Nanobody changes against a BlaI/MecI/CopY family regulator

The chemical problem here was to cover a largely greasy, helical surface that also carries charged and polar groups. Burying hydrocarbon pays when the shapes fit, but any polar group buried along the way needs a partner to replace its water. The target was a BlaI/MecI/CopY family transcriptional regulator from Alphaproteobacteria, possibly just one domain of it, and the binder was a 124-residue nanobody. All the structures and binding changes below were computed, and none was measured.

Target sequence: MTPLPNPPELILLKALWAHGDMPVRRLHDVCASDLGWSFSSTRKTIDRMADKGFVSVHKGSGPAKVSARVSKTTTLARMARAFFGQVLEVDGPLPATAFSGSRLLSDEELDELEGLLDLRDH

Starting nanobody: QVQLQESGGGLVQAGGSLRLSCAASGRIDSSTPMGWFRQAPGKEREFVATVFSALGITVYADFVKGRFTLSRDNAKNMVYLQMNSLKPEDTAVYYCGAFVFDSSSSSNVYYPYWGQGTQVTVSS

Predicted complex (target, then binder):
Amino acid sequence: MTPLPNPPELILLKALWAHGDMPVRRLHDVCASDLGWSFSSTRKTIDRMADKGFVSVHKGSGPAKVSARVSKTTTLARMARAFFGQVLEVDGPLPATAFSGSRLLSDEELDELEGLLDLRDH
Amino acid sequence: QVQLQESGGGLVQAGGSLRLSCAASGRIDSSTPMGWFRQAPGKEREFVATVFSALGITVYADFVKGRFTLSRDNAKNMVYLQMNSLKPEDTAVYYCGAFVFDSSSSSNVYYPYWGQGTQVTVSS
């Protein structure tokens, strides 16, 4: 089963989705108040996220950069499907009336998400 | 690591309204689904309504049929259930739930946290 991000991992992914690729130090600094932990903890978490396939760490001529390897809409759709399947025992498409506004998503992303959730995702 | 406190239950006549509130504390954010479940005497706990705030997704059980409205205040970590047109069959203990993703398992499991419940009694 493909892993889903836990809350700290999602905080880091949201920063990458919002701001693009960035050095590990900058990613920590952007997220530090939300995470509430040290840089060494952020670095270890990024390493585990790389092992899970959530991010890539790129070493080049400058500081190592972190890139998201999972898309925002697909990741959030998978998290929603897992929740509704496990807890609500809903196996089919979610009704369109299930959607409401989200501060994380643009109107276009909400339309994409609705499409993803109307199909079974395996 | 998560604590939930329900309030707003009580006795009401059929056709009446109640507003349930749930105050959440601990490690909760918009990625933590929250919602309401209920349990009537002699029955299993059943789903009423949930919200996944990060996605803006709200789902209601079929029996709600527009009578209940779930809302949220993410700044205060509050979730509300406005219940209108109440019927005697809505009589139950209503529980607030928060569902925290457990990443310590390879099975991608949501671990439920529950409040103590608030009694709703609808008389005819």
């Amino acid at each position: 089963m493909t892993p889903l991000p836990n809350p700290p991992e999602l905080i880091l992914l949201k920063a990458l989705w919002a701001h693009g690729d960035m050095p590990v130090r900058r990613l920590h600094d952007v997220c530090a108040s939300d995470l509430g932990w040290s840089f060494s903890s952020t670095r270890k978490t990024i390493d585990r996220m790389a092992d899970k396939g959530f991010v890539s760490v790129h070493k080049g001529s400058g500081p190592a950069k972190v890139s998201a390897r999972v898309s925002k809409t697909t990741t959030l759709a998978r998290m929603a499907r897992a929740f509704f399947g496990q807890v609500l025992e809903v196996d089919g498409p979610l009704p369109a009336t299930a959607f409401s506004g989200s501060r994380l998503l643009s109107d276009e992303e909400l339309d994409e998400l609705e499409g993803l959730l109307d199909l079974r995702d395996h | 690591q998560v604590q939930l406190q329900e309030s707003g239950g009580g006795l009401v006549q059929a056709g009446g309204s109640l507003r349930l509130s749930c105050a959440a504390s601990g490690r909760i954010d918009s990625s933590t689904p929250m919602g309401w479940f209920r349990q009537a005497p002699g029955k299993e706990r059943e789903f009423v309504a949930t919200v996944f705030s990060a996605l803006g997704i709200t789902v209601y059980a079929d029996f709600v049929k527009g009578r209940f409205t779930l809302s949220r205040d993410n700044a205060k970590n509050m979730v509300y259930l406005q219940m209108n047109s109440l019927k005697p069959e809505d009589t139950a203990v209503y529980y607030c739930g928060a569902f925290v993703f457990d990443s310590s398992s390879s099975s991608n499991v949501y671990y439920p946290y529950w409040g103590q419940g608030t009694q709703v009694t609808v008389s005819s």

Numbering runs sequentially along each chain and follows no antibody scheme. Each variant was compared with the parent, meaning the best design up to that point, and its changes were carried forward only if it became the new parent.

With T50->A engineered into CDR2, the target was predicted to find the binder an essentially unchanged partner. The threonine had rested against target F83, whereas alanine only grazed F83 and L88. That small contact was apparently dispensable, perhaps because other binder residues also covered F83.

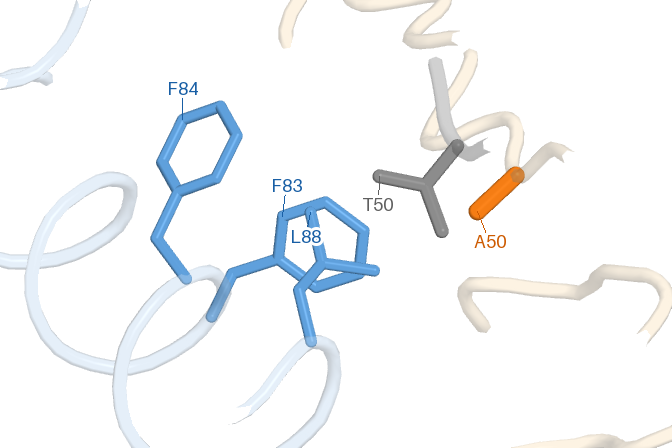
T50->A beside target F83, F84 and L88, with the old side chain in gray, the new one in orange and target residues in blue. Each close-up shows one of several predicted models, with close polar atoms joined by dashes; the text counts only contacts that most of the models share.

For A54->V in CDR2, the computed consequence for complex formation was no real difference. Alanine had only brushed target L104, while valine reached target L10. Valine against leucine is a sensible hydrophobic pairing, but it earned nothing noticeable here.

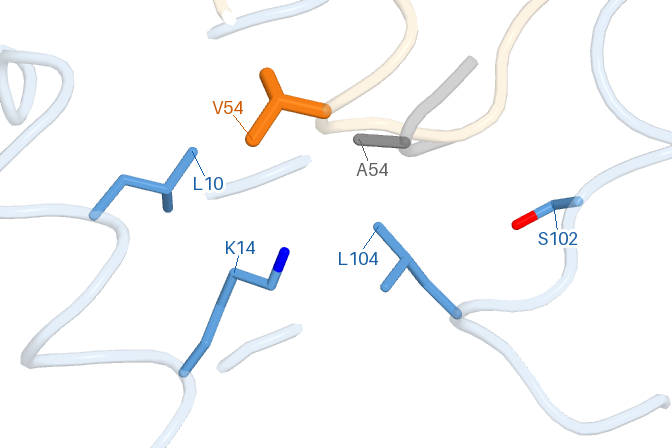
A54->V with target L10, K14, S102 and L104.

Basically, P33->L in CDR1 pushed predicted binding downward. The proline had sat against target F83, and with leucine the complex could not be placed reliably, so there were no new contacts to interpret. Leucine may have been too bulky, or the loop may have needed proline's restraint on its backbone.

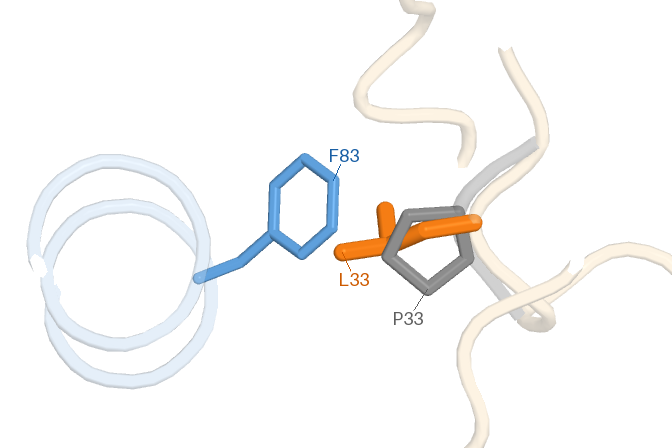
P33->L near target F83, with the variant laid onto the earlier design's pose.

Putting R27->D into CDR1 left the target with about the same partner, by prediction. Arginine had made only glancing contact with target W37, and aspartate made none consistently. Even a charge reversal went unnoticed, which suggested that this position lay outside the working interface.

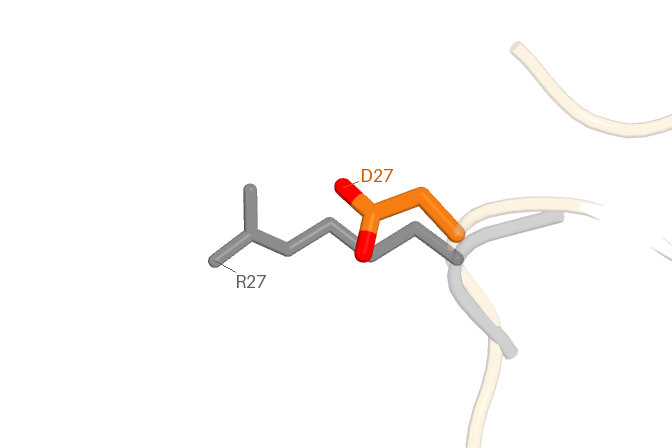
R27->D, with the old binder laid onto the new pose and no target residue close enough to draw.

The modelled consequence of S103->I in CDR3 was no appreciable difference. Serine had both touched and hydrogen-bonded to target N6. Isoleucine kept the touch but has no polar group for the bond, so either its extra surface compensated or the serine's bond had been worth little.

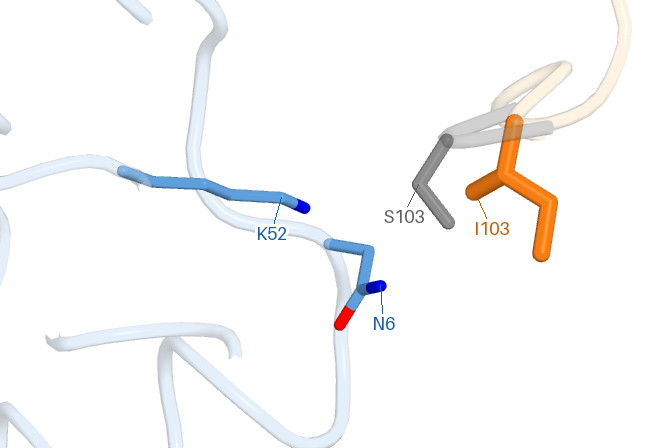
S103->I with target N6 and K52.

G56->A in CDR2 moved predicted binding essentially nowhere. Glycine had skimmed target A98, F99, S100 and S102, and alanine settled against S102. There seemed to be room for a methyl group, but little reward for placing it by a small polar residue.

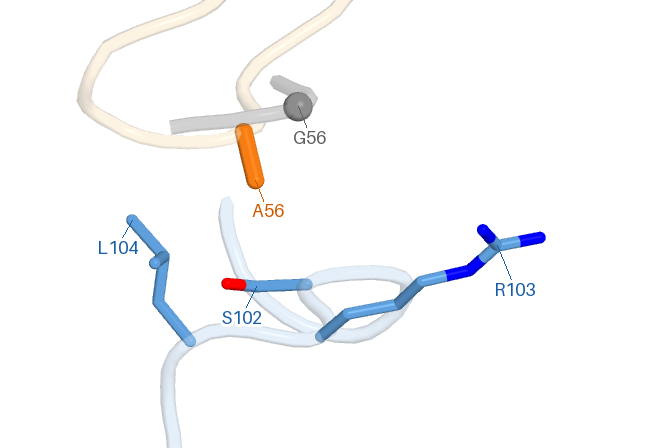
G56->A near target S102, R103 and L104, with the old binder laid onto the new pose.

Given Y110->M in CDR3, the target was expected to hold the binder about as tightly as before. Tyrosine had lain across target A82, F83 and V87, with a hydrogen bond from its backbone to target Q86. Methionine retained only the F83 contact. The contacts did not explain why that loss cost so little.

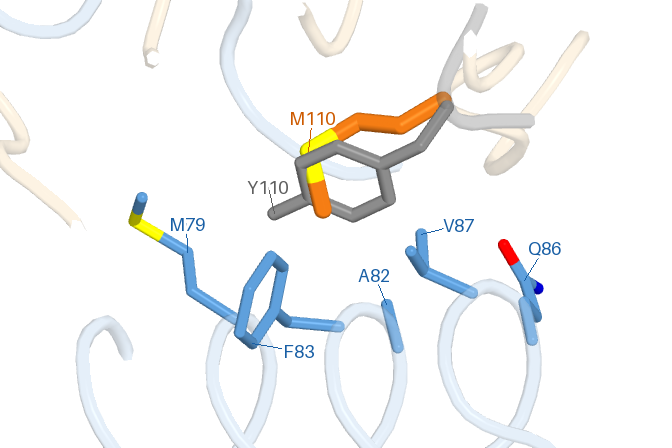
Y110->M with target M79, A82, F83, Q86 and V87.

For S103->D in CDR3, the computed consequence was a gain, and this variant became the parent. Like serine, aspartate hydrogen-bonded to target N6. A carboxylate is a strong acceptor for an asparagine amide, which may have been the advantage. Subsequent models carrying D103 also showed a salt bridge to target K52, so charge pairing probably helped, despite the like charge of target E9 nearby.

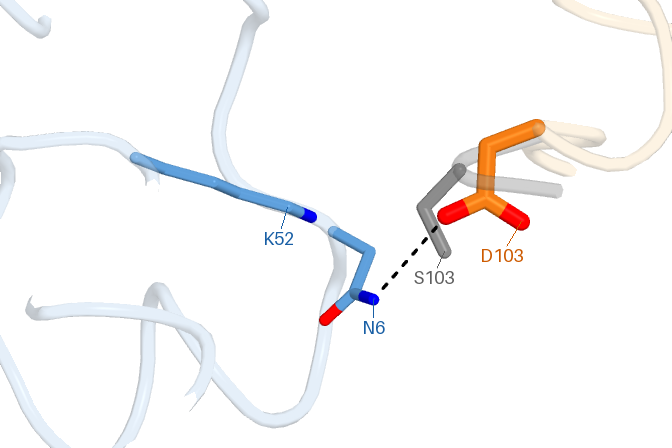
S103->D with target N6 and K52.

Basically, A54->L in CDR2 left predicted binding where it was. In this parent, the alanine's backbone hydrogen-bonded to target K14. Leucine kept that bond and added side-chain contact with target L10 and K14. As with valine, more hydrophobic contact here was not enough by itself, and the parent kept its alanine.

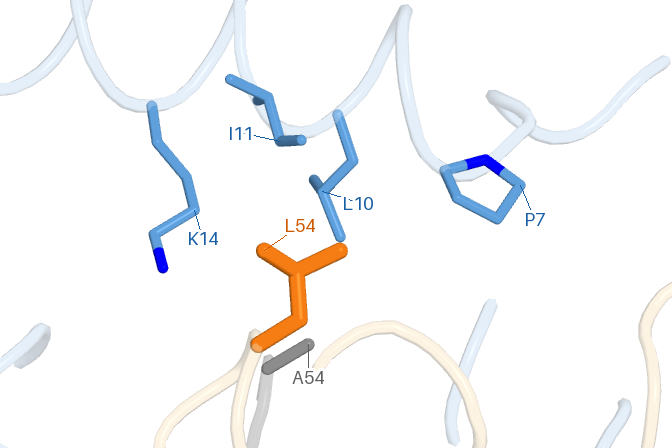
A54->L with target P7, L10, I11 and K14.

With F52->H engineered into CDR2, the target was predicted to find the binder a tighter partner, and this became the parent. Both rings lay against target F83, but the surroundings rearranged. Binder T50 moved from target F83 to L88, and binder Y110 gained contact with target V87, while binder L55 lost target L76 and binder F99 lost target F83. The smaller, more polar ring may have let its neighbours settle better, though the contacts offered no clear cause.

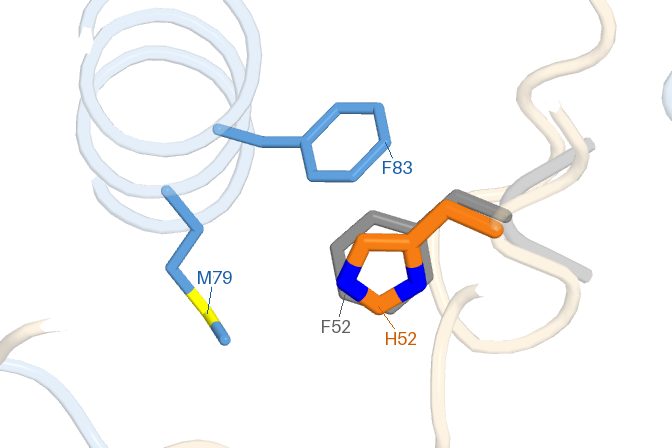
F52->H with target M79 and F83.

One variant combined T50->Y in CDR2 with D103->K, S106->L and V109->H in CDR3, and the modelled consequence was a large loss. No trustworthy binding arrangement emerged. In the parent, T50 had met target L88, while S106 and V109 only brushed target M1 and Q86, respectively. D103 had held its hydrogen bond to target N6 and its salt bridge to K52. Lysine would put a positive charge beside K52, and tyrosine might crowd the space by L88, but no single change could be blamed.

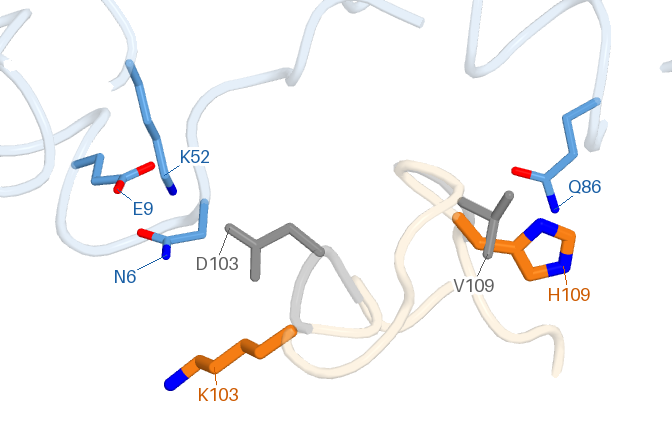
D103->K and V109->H with target N6, E9, K52 and Q86.

Together, A54->L in CDR2 and F99->G, V109->G and Y111->T in CDR3 pushed predicted binding upward, and all four went into the new parent. Leucine kept the backbone bond to target K14 and spread over target P7, L10 and I11. Binder F99 had pressed on target V87, which glycine scarcely reached. G109 grazed target L4 and Q86, where valine had grazed Q86, and neither residue at position 111 made steady contact.

Elsewhere, the binder's framework F37 gained target V87 and L88, and its F101 gained target P5. Binder I57 lost target A80, and the hydrogen bonds from binder T58 and N108 to the backbones of target A98 and T2 disappeared. Trimming CDR3 may have let the framework sit closer. Since A54->L alone had been neutral in an earlier parent, the credit belonged to the combination.

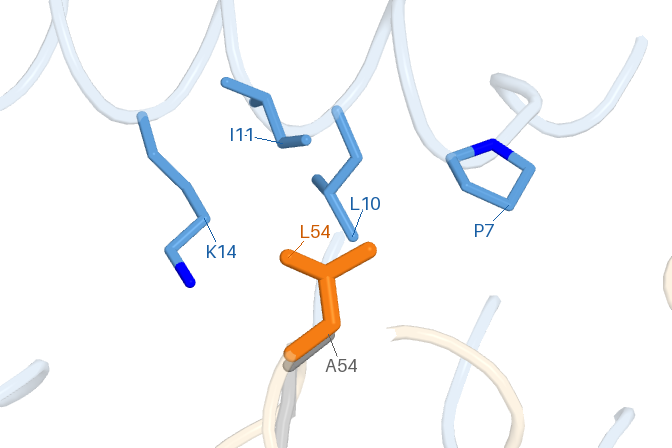
A54->L with target P7, L10, I11 and K14.

With H52->F, L54->Y and I57->Y in CDR2 plus D103->E in CDR3, the target was predicted to find the binder a far looser partner. The binder shifted position. F52 touched target A80 and F84 as well as F83, and Y54 traded target P7, I11 and the K14 bond for M79, keeping L10. Y57 left target F99 for A98, L110 and L113 and hydrogen-bonded to E114. E103 kept the bond to target N6 but lost the K52 salt bridge.

Binder F47 and L55 picked up new contacts, but F37 lost target V87, T50 lost target L88, and L55 lost target M79. The larger side chains plausibly pried the binder out of its seat, though their separate effects were unresolved. Fresh contacts were no guarantee of a better prediction.

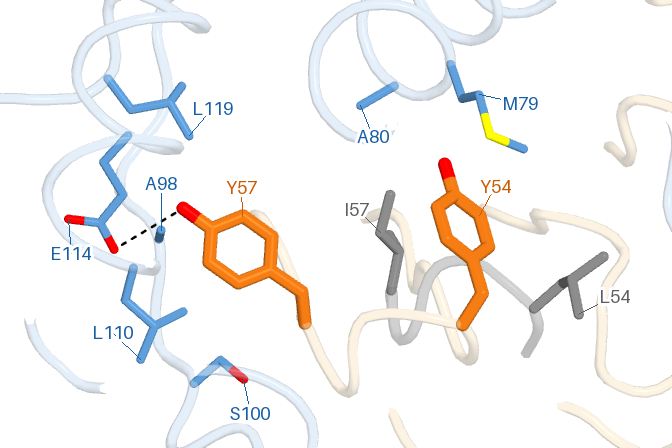
L54->Y and I57->Y with target M79, A80, A98, S100, L110, E114 and L119.

For S31->T in CDR1, the computed consequence was no meaningful difference. Serine had grazed target P7, and threonine grazed both P7 and I11. The backbone bond between binder T58 and target A98 returned without evident benefit. The added methyl probably sat too far out to bury much surface.

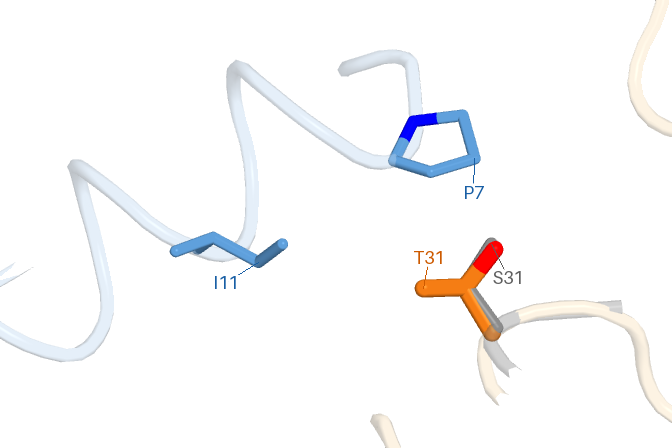
S31->T with target P7 and I11.

Basically, G109->S in CDR3 pushed predicted binding downward. Glycine had lightly touched target L4 and Q86, while serine touched only Q86, and binder F37 lost target V87. With so little direct contact at stake, I would suspect that this parent's trimmed loop relied on glycine's backbone freedom. Earlier parents had accommodated valine here, so the preference may have depended on context.

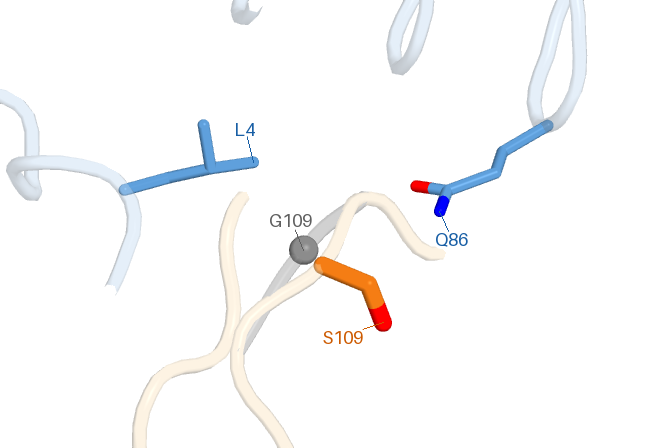
G109->S with target L4 and Q86.

Putting L55->I into CDR2 gave the target a much unchanged partner, by prediction. Leucine had leaned on target M79, and isoleucine reached L76 and A80 as well. Binder I57 regained target A80, and binder T58 regained its backbone bond to target A98. This greasy patch seemed to accept either isomer, and the parent kept leucine.

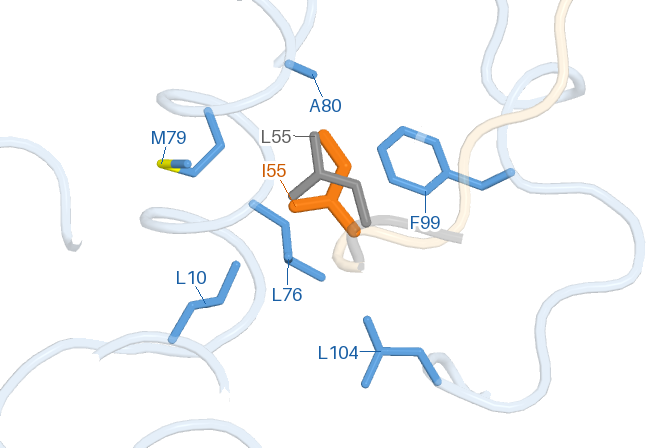
L55->I with target L10, L76, M79, A80, F99 and L104.

The modelled consequence of F101->A in CDR3 was a large loss. The phenyl ring had spanned target L4, P5, N6, P7 and M79, and alanine reached only P7. Binder D103 also lost its hydrogen bond and contact with target N6. The ring therefore appeared both to fill the space between the target's N-terminal segment and the M79 helix, and to position its polar neighbour.

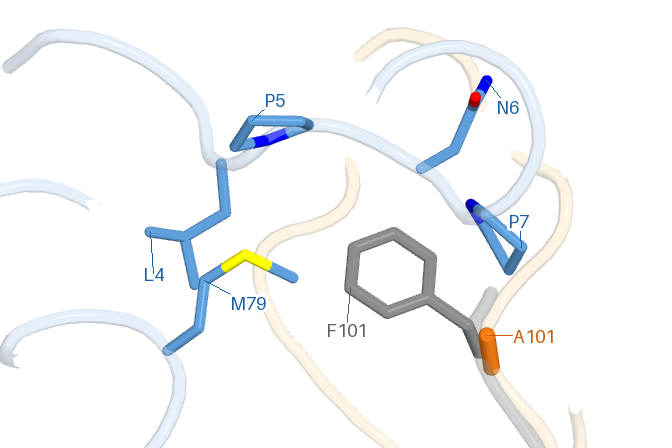
F101->A with target L4, P5, N6, P7 and M79.

The best design overall carried F52->H, A54->L, F99->G, S103->D, V109->G and Y111->T. It was predicted to bind far better than the starting nanobody, and its interface was modelled with confidence.

Final nanobody: QVQLQESGGGLVQAGGSLRLSCAASGRIDSSTPMGWFRQAPGKEREFVATVHSLLGITVYADFVKGRFTLSRDNAKNMVYLQMNSLKPEDTAVYYCGAGVFDDSSSSNGYTPYWGQGTQVTVSS

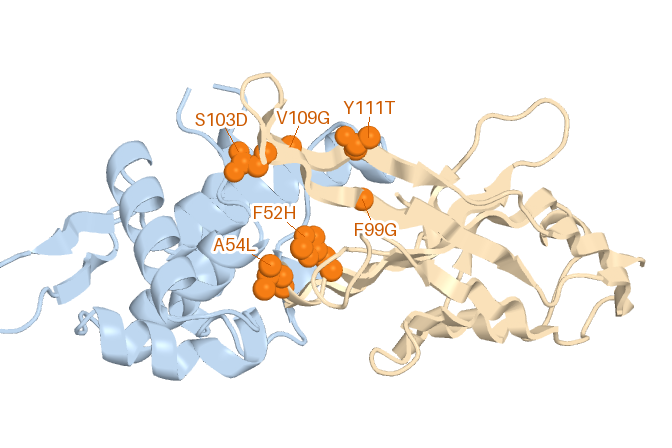
The whole final complex, with the target in pale blue, the binder in pale orange and side chains that differ from the start as orange spheres.

At the target's N-terminal segment, the predictions favored a large hydrophobic side chain such as binder F101, with an aspartate at binder position 103 to meet target N6 and K52. Around target F83, they favored proline at binder position 33 and histidine over phenylalanine at 52. Binder F37 and F47 covered the hydrophobic stretch from target V87 to V90, although neither was varied. Binder L54 lay over target P7, L10 and I11, but improved the prediction only in company with a trimmed CDR3, where glycine was preferred to serine at 109.

Binder positions 27, 31, 50, 55, 56 and 110 tolerated the single changes tried. The predictions argued against cutting away the ring at 101, putting leucine at 33, or installing several bulkier residues at once, as in the combinations that also gave up D103. Extra hydrophobic contact around the edges generally bought nothing on its own.